# Reading a nanobody's interface with a CheW-like protein

The starting design is a 115-residue nanobody modelled against a CheW-like domain-containing protein from Geothermobacter hydrogeniphilus. All structures and effects on binding described here come from computation, not experiment.

Target sequence: MRQVLTFTLGEELYGLEISAIQEIVEAPALFYIPGADDRYLGAINFHGSIVPVLNLARLLGFSETEPESRIIVTCSEIAVLGLAVGRLGEIVVLDEAETLPGDADQRRANCIGEVVDLAGRMINLFDMTAFLSRLEML

Starting nanobody: QVQLQESGGGLVQAGGSLRLSCAVSGIFFFLYNAYWYRQAPGKQRELVAIIGFTGRIKYADSAKGRFTISRDNTKNTVYLQMDNLKPEDTAVYYCNAKILGRHYWGQGTQVTVSS

In silico complex, binder last:
């Protein structure tokens, strides 16, 4: 059973696998990080640890609106990061979703592994590996 | 305060080996890229090797096949193993770490390769 949390970036719908999410933090205080690249929104205090927060819209070149006040905290052997998104959506099950063909290089550039159609909704499945590689290049 | 300290430089005969170390301290995150650069007298500083936080490695053409970059995250230390050294490898070697898009530099360690 594949489950993703949906969220928006600009007009696009993304999905992040639940297994990659540690917690959704409600409206945390954001702290400025002097000298950090401007694609970092700031940092949060996550259970005593300082976690940097990425402005995903800015990172991927989407139009920026007031971001969702909730922050997605990831889980990864490499890094714990906060993701700021446009709006949080719902948890959806992808068992009936149909994978759509597309340009793999263009998708990877936008942190997309595959695009699926679930009952007429197109969901860009977030590729954590591509994302971390994109951060590495900042 | 982020600090980088290189060690392991020195004088070595051509064909010999050296292992450089770079200790990274004063960081809140383990999310950093590491770089080795070198600068020979009268020349511009040039990239030698990269190791990213994902484990991605890249070498300059002059280093391929002779140098190996590695890291030990438990010690926050980055290494450059240099084998089959040549006189043209003589330079000051600098460690650099990129943390959240910002670069931090060490003071450098001298490597001298004699004929």
């Amino acid at each position: 059973m594949r489950q993703v949390l949906t969220f928006t970036l600009g007009e696009e719908l993304y999905g992040l696998e639940i297994s990659a999410i540690q917690e959704i933090v409600e409206a945390p205080a954001l702290f400025y990080i002097p000298g950090a690249d401007d694609r970092y929104l700031g940092a949060i205090n996550f259970h005593g640890s300082i976690v940097p927060v990425l402005n995903l819209a800015r990172l991927l070149g989407f139009s920026e609106t007031e971001p969702e006040s909730r922050i997605i905290v990831t889980c990864s052997e490499i890094a714990v990061l906060g993701l700021a998104v446009g709006r949080l959506g719902e948890i959806v099950v992808l068992d009936e979703a149909e994978t759509l063909p597309g340009d793999a290089d263009q998708r990877r550039a936008n942190c997309i592994g595959e695009v699926v159609d679930l009952a007429g909704r197109m969901i860009n499945l977030f590729d954590m590996t591509a994302f971390l590689s994109r951060l590495e290049m900042l | 305060q982020v600090q980088l300290q290189e060690s392991g430089g020195g004088l070595v005969q051509a064909g010999g080996s050296l292992r450089l170390s770079c200790a990274v301290s004063g960081i809140f995150f383990f999310l950093y890229n590491a770089y080795w650069y070198r600068q020979a007298p009268g020349k511009q500083r040039e990239l030698v090797a990269i190791i990213g936080f994902t484990g991605r490695i890249k070498y300059a053409d002059s280093a391929k096949g002779r140098f190996t970059i590695s890291r030990d995250n438990t010690k926050n230390t980055v290494y450059l193993q240099m084998d089959n050294l040549k006189p043209e490898d003589t330079a000051v070697y600098y460690c650099n770490a990129k943390i959240l898009g910002r670069h931090y530099w060490g003071q450098g360690t001298q490597v001298t390769v004699s004929s």

Residues are numbered sequentially along each chain, not by an antibody scheme.

The nanobody's CDR2 sits on the target's C-terminal helix. Phe53 lies against target Leu135 and Glu136, Thr54 against Leu132 and Glu136, and Arg56 against Met137. Both Phe53 and Thr54 hydrogen-bond to Glu136. In CDR1, Asn33 bonds to that glutamate's backbone, while Phe29 rests on target strand residues Ile50 and Pro52. In CDR3, Lys98 holds target Leu138, and Leu100 and Arg102 meet the target loop running from Ile33 to Tyr40.

Every substitution is in the nanobody. Each mutant is built on and compared with the baseline, the best design so far, which is initially the starting design.

## Mutant 1

Problem: Would leaving T54R off a test panel mean missing a better predicted binder?

Solution: No, predicted binding declines sharply. Thr54 nestles against target Leu132 and bonds to Glu136 through both backbone and side chain. Arginine might seem a natural partner for glutamate, but the mutant has no reliable pose. A long side chain probably cannot reproduce threonine's short-range fit.

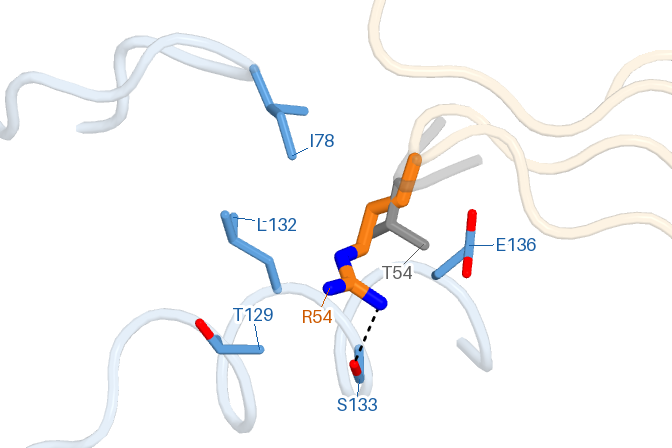
T54R is shown near target Leu132, Ser133 and Glu136, with the old side chain gray, the new one orange and target residues blue. Dashes in these pictures mark polar contacts in a single prediction; a bond that most other predictions lack is treated as absent in the text.

## Mutant 2

Problem: Is L100Y worth making?

Solution: Probably not, as binding is predicted to fall steeply. Leu100 fits among target Ile33, Ala36 and Tyr40, with a backbone-to-backbone hydrogen bond to Asp37. With tyrosine, no convincing complex emerges. The larger, rigid ring may not suit this mostly nonpolar niche.

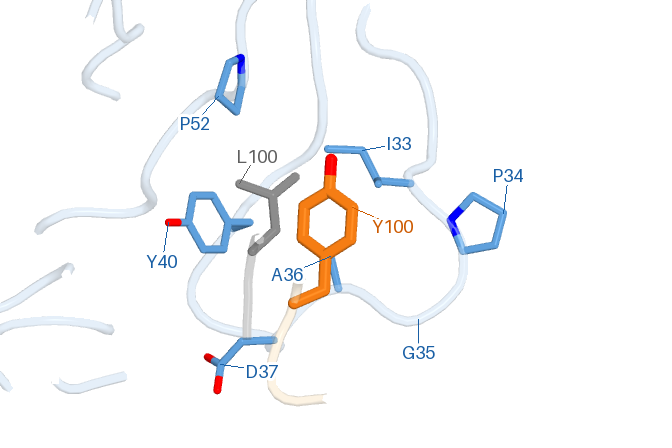
L100Y is overlaid on the baseline pose near target Ile33, Ala36, Asp37 and Tyr40.

## Mutant 3

Problem: Gain, loss or no change from I27V+F28W+A34M?

Solution: A predicted loss. None of the original residues touches the target consistently, and neither does Val27 or Met34. Trp28 reaches target Ile33, Ala43, Ile50 and Pro52 and bonds to the Ile50 backbone. The binder's Phe30 and Leu31 also pick up target Ala79 and Leu81, respectively. These added contacts do not explain the decline, and no single substitution can be blamed.

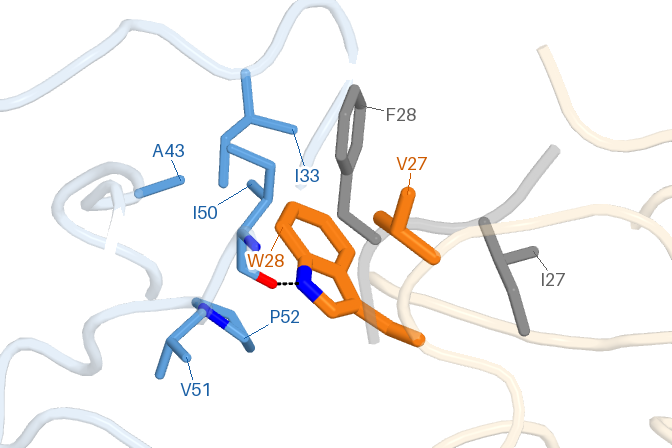
F28W and I27V appear near target Ile33, Ala43, Ile50 and Pro52, with the old binder laid onto the new pose.

## Mutant 4

Problem: Does F53Y+T54V+G101Y compromise binding relative to the baseline?

Solution: Yes, severely in the prediction, which leaves the pose uncertain. Phe53 gains a hydroxyl beside target Leu135, while Thr54 loses the hydroxyl suited to bonding with Glu136. Gly101, which only grazes target Asp37 and Leu138, becomes bulky. Any of these could be responsible.

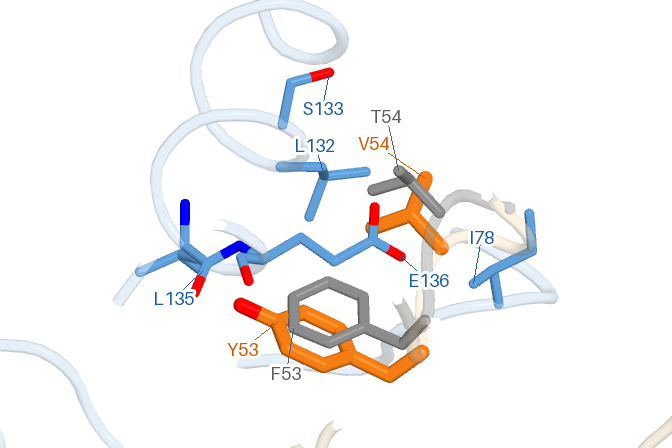
F53Y and T54V are shown beside target Leu132, Leu135 and Glu136.

## Mutant 5

Problem: If K98R+L100G+G101D is introduced, does binding go down?

Solution: Yes, it is expected to drop a long way, and no dependable pose is found. In the baseline, Lys98 lies against target Leu138 and bonds to its backbone. Arginine keeps the charge but alters the geometry. Gly100 has no side chain to offer target Ile33 and Tyr40, and Asp101 may repel target Asp37. Their effects cannot be separated.

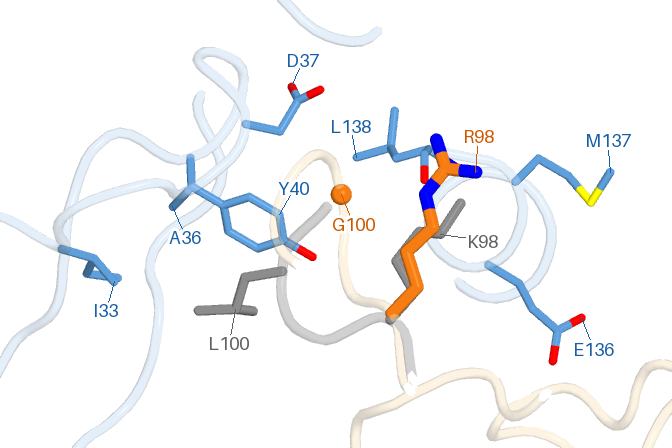
L100G and K98R are overlaid on the baseline pose near target Ile33, Tyr40 and Leu138.

## Mutant 6

Problem: Would skipping N33G+F53Y+L100Y mean overlooking a better binder?

Solution: No, predicted binding is far weaker, with no trustworthy placement. Glycine removes the Asn33 side chain that bonds to the backbone of target Glu136, and Tyr53 adds polarity against the helix. L100Y is already damaging alone, so this mutant says little about the other two substitutions.

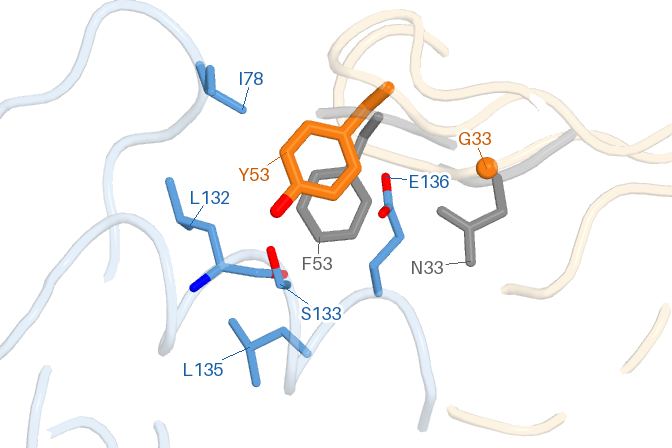
F53Y and N33G are laid onto the baseline pose beside target Leu132, Leu135 and Glu136.

## Mutant 7

Problem: Does G52R+F53M+R102A merit a place in the binder?

Solution: Probably not, since a large fall in binding is predicted and the docking is unresolved. Gly52 brushes target Glu136 and may leave little room for arginine. Methionine replaces the flat Phe53 ring on the helix with a flexible chain. Alanine shortens the side chain with which Arg102 meets target Gly35. The culprit is not isolated.

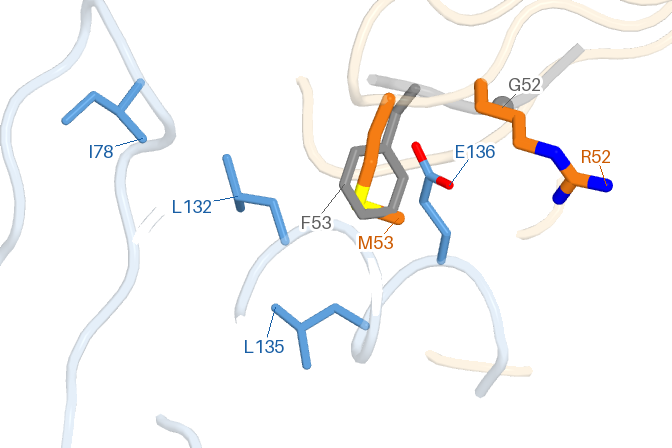
F53M and G52R are shown near target Ile78, Leu132, Leu135 and Glu136.

## Mutant 8

Problem: Does L100P bring a gain, a loss or no change?

Solution: A large predicted loss, with no settled pose. Proline lacks a backbone NH and restricts the loop, which could disrupt the bond to target Asp37. It also has less reach toward Ile33 and Tyr40. Together with L100Y, this suggests that the site needs leucine's shape as well as its hydrophobicity.

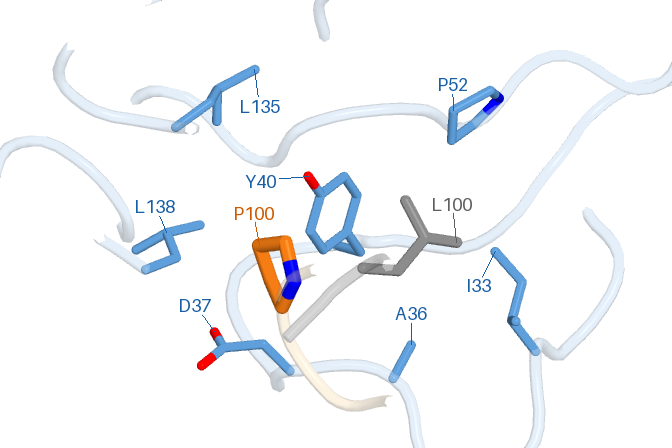
L100P is superimposed on the baseline pose among target Ile33, Ala36, Asp37 and Tyr40.

## Mutant 9

Problem: Does F28W+F30N+R102L weaken binding compared with the baseline?

Solution: No, it is a predicted improvement. Neither Phe28 nor Phe30 makes a lasting contact, whereas Trp28 rests on target Ile50 and Asn30 lightly touches Ile78. Leu102 keeps the contact Arg102 makes with target Gly35 and adds Ala36. Nonpolar side chains plausibly suit Ile50 and this small-residue loop, though the credit cannot be divided. All three substitutions enter the baseline.

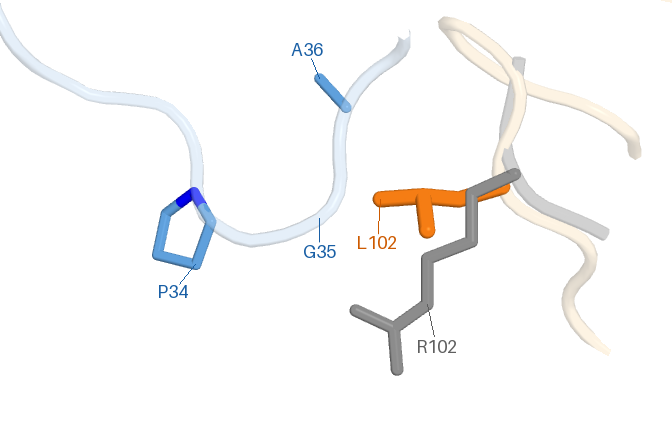
R102L is shown beside target Pro34, Gly35 and Ala36.

## Mutant 10

Problem: With G52H+R56H+L100Y added, does binding fall?

Solution: Yes, the computed drop is large, and the pose is unreliable. The baseline's Gly52 just reaches target Glu136, and Arg56 now only skims Glu136 and Met137. Leu100 lies on target Tyr40 and Pro52 and still bonds to Asp37. Given its earlier effect alone, L100Y could account for the loss without either histidine.

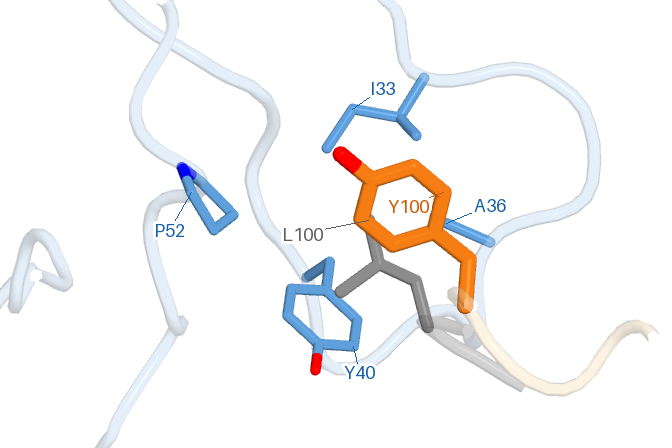
L100Y is shown among target Ile33, Ala36, Tyr40 and Pro52.

## Mutant 11

Problem: Would dropping K58H from the panel forfeit a better binder?

Solution: No, it is predicted to bind about the same. Neither lysine nor histidine at this CDR2 position engages the target steadily, which probably explains the tolerance. The baseline keeps Lys58.

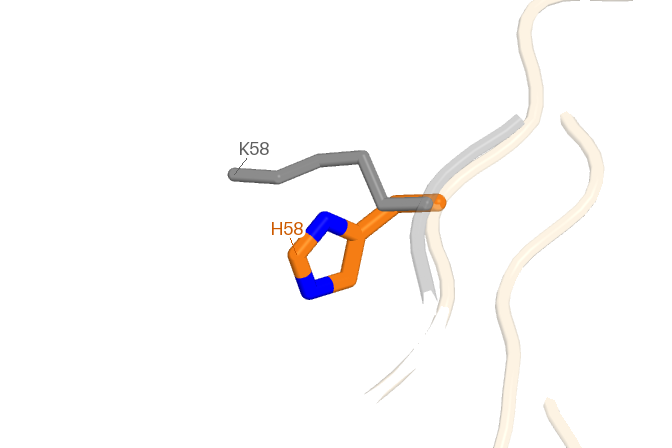
K58H is shown with no target residue close enough to draw.

## Mutant 12

Problem: Is L102P a worthwhile substitution?

Solution: Probably not, because binding is predicted to fall heavily. Leu102 covers target Gly35 and Ala36, while the proline mutant finds no credible pose. Proline may both shorten that reach and distort CDR3 close to Leu100.

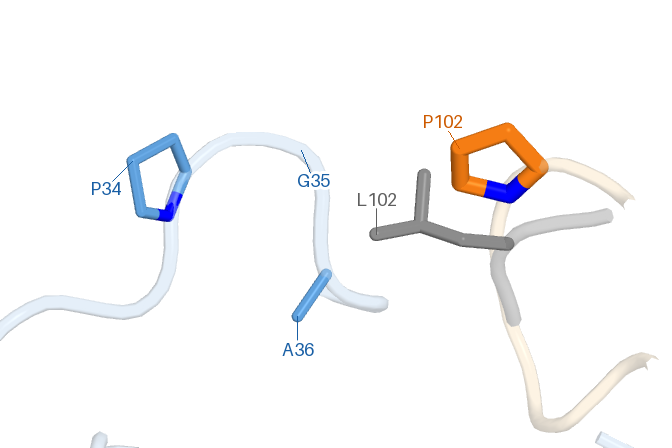
L102P is overlaid on the baseline pose beside target Pro34, Gly35 and Ala36.

## Mutant 13

Problem: Gain, loss or no change from N33R+F53S+L102V?

Solution: A large computed loss. Arg33 leans on target Glu136 and Met137 but lacks Asn33's bond to the Glu136 backbone. Ser53 keeps its own backbone bond to Glu136 but gives up the ring's packing on Leu132, Leu135 and Glu136. Val102 retains target Gly35 and loses Ala36. New contacts, from Trp28 to target Pro52 and from Phe29 to target Ala79 and Leu81, apparently do not compensate.

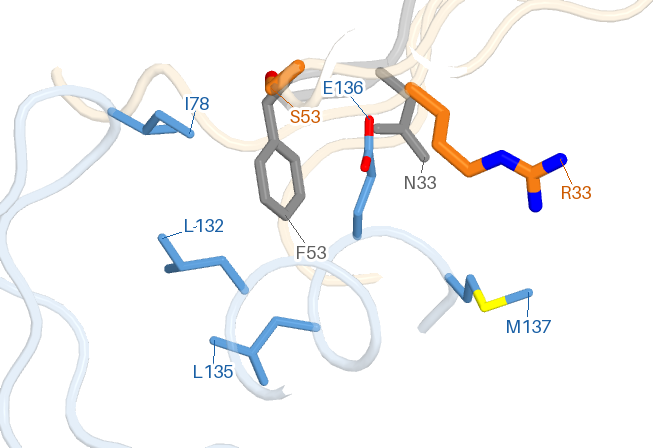
F53S and N33R are shown near target Leu132, Leu135, Glu136 and Met137.

## Mutant 14

Problem: Does F53W compromise binding relative to the baseline?

Solution: Yes, and the predicted cost is large. Trp53 preserves phenylalanine's contacts with target Leu132, Leu135 and Glu136, and even adds a hydrogen bond to the Leu132 backbone. However, neighbouring Thr54 loses its packing on Leu132. The larger ring may disturb how CDR2 seats on the helix.

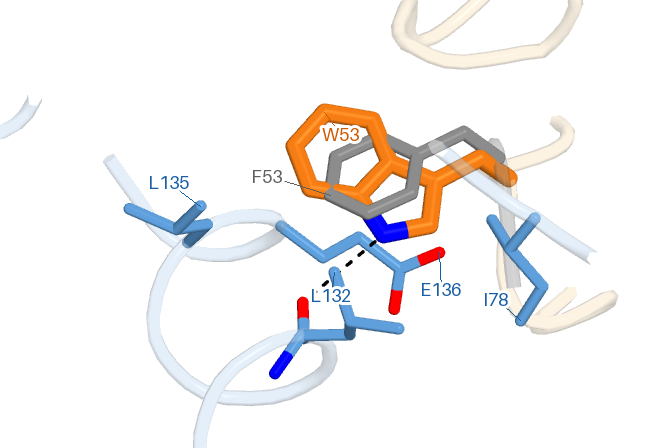
F53W is shown against target Ile78, Leu132, Leu135 and Glu136.

## Mutant 15

Problem: If G52D+F53Y+L100R goes in, does binding go down?

Solution: Yes, it drops steeply in the prediction, and no firm pose remains. Asp52 puts a negative charge where glycine borders target Glu136, and Tyr53 adds a hydroxyl near the helix's leucines. Arg100 brings charge to where leucine meets target Tyr40 and Pro52. Each is a plausible mismatch, but none is tested alone.

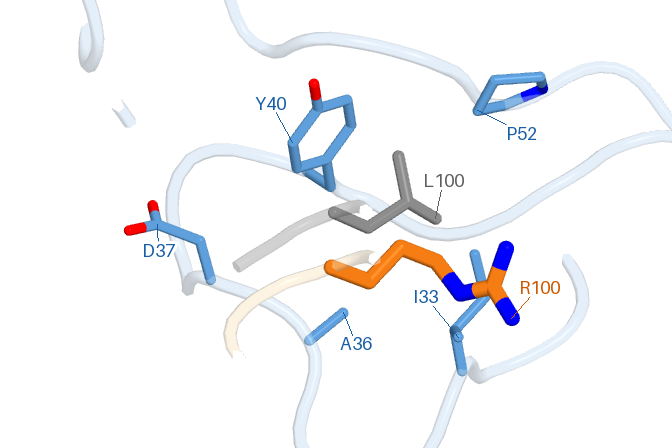
L100R is laid onto the baseline pose near target Ile33, Asp37, Tyr40 and Pro52.

## Mutant 16

Problem: Would passing over L31F+F53S+G55D mean missing a better binder?

Solution: No, predicted binding declines greatly. Leu31 only brushes target Ala79 and Leu81, whereas Phe31 spreads across Ile78, Ala79, Leu132, Leu135 and Glu136. Ser53 again keeps just its backbone bond, and Asp55 loses glycine's faint contact with Glu136. A ring arriving from position 31 apparently cannot rescue this combination.

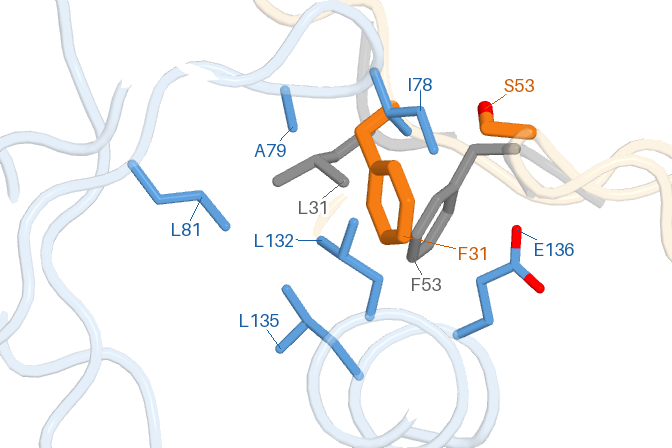
L31F and F53S are shown near target Ile78, Ala79, Leu132, Leu135 and Glu136.

## Mutant 17

Problem: Is F29Y+L31F+F53N worth trying?

Solution: Probably not, as binding is expected to fall sharply and the complex is poorly defined. Tyr29 adds a hydroxyl to the ring resting on target Pro52, and Phe31 adds bulk near Ala79 and Leu81. Small, polar Asn53 replaces the ring on the helix. That last change is a likely contributor, although it is not isolated.

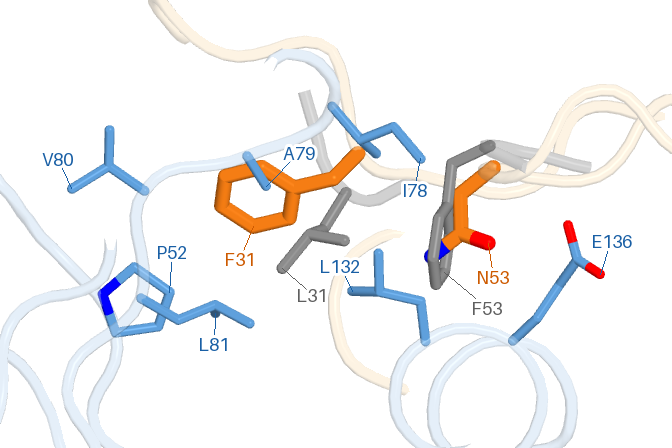
L31F and F53N are overlaid on the baseline pose near target Ile78, Ala79, Leu81, Leu132 and Glu136.

## Mutant 18

Problem: Does A34M give a gain, a loss or no change?

Solution: A predicted gain. Neither Ala34 nor Met34 touches the target steadily, so the effect is probably indirect, perhaps through internal packing that repositions CDR1. Trp28 gains target Ile33 and Pro52 and a hydrogen bond to the Ile50 backbone, while Phe29 and Leu100 release Pro52. A34M joins the baseline. Mutant 3 also carries F28W and A34M yet fares worse, which suggests a cost from I27V or a need for F30N or R102L.

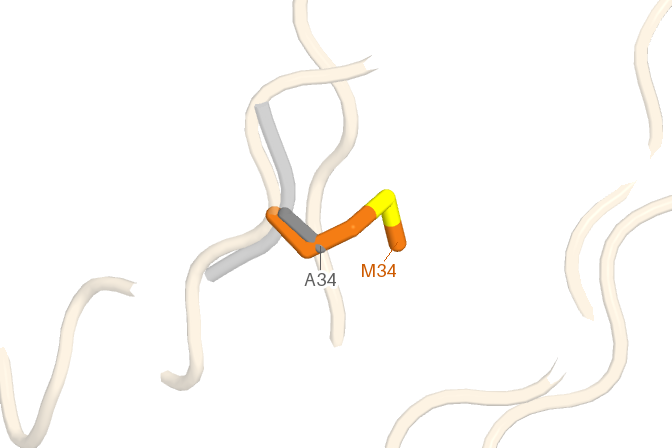
A34M is shown with no target residue near enough to draw.

## The resulting design

The best design is mutant 18, which carries F28W+F30N+A34M+R102L. It is predicted to bind far better than the start, with moderate confidence in the modelled interface.

Final nanobody: QVQLQESGGGLVQAGGSLRLSCAVSGIWFNLYNMYWYRQAPGKQRELVAIIGFTGRIKYADSAKGRFTISRDNTKNTVYLQMDNLKPEDTAVYYCNAKILGLHYWGQGTQVTVSS

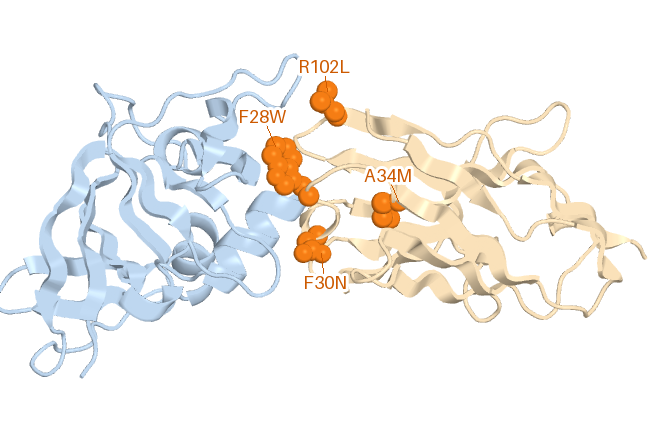
The whole final complex shows the target in pale blue, the binder in pale orange and the side chains that differ from the start as orange spheres.

## What this target wants

On the target's C-terminal helix, the predictions favor phenylalanine at binder position 53, covering Leu132, Leu135 and nearby Ile78, and small, polar threonine at 54. Target Glu136 is the polar hub, hydrogen-bonded by Asn33, Phe53 and Thr54 and salt-bridged to Arg56. Lys98 secures the adjacent backbone of target Leu138.

On the target's Ile33 to Tyr40 loop, they favor leucines at binder positions 100 and 102, with the backbone of 100 free to bond to Asp37. On the hydrophobic patch around target Ile50 and Pro52, they favor a large, hydrogen-bonding ring, Trp28, alongside Ile27 and apparently helped indirectly by Met34. Binder Asn30 bonds to the backbone of target Ile78, and Leu31 covers Ala79 and Leu81.

The clearest things to avoid are tryptophan at 53, arginine at 54, tyrosine or proline at 100, and proline at 102, each very costly alone in the predictions. Other replacements of Phe53 and every replacement of Gly52 also fare badly, though only in combinations. Extra contacts do not by themselves improve predicted binding, and the best design leaves the existing fit around Glu136 and Asp37 intact.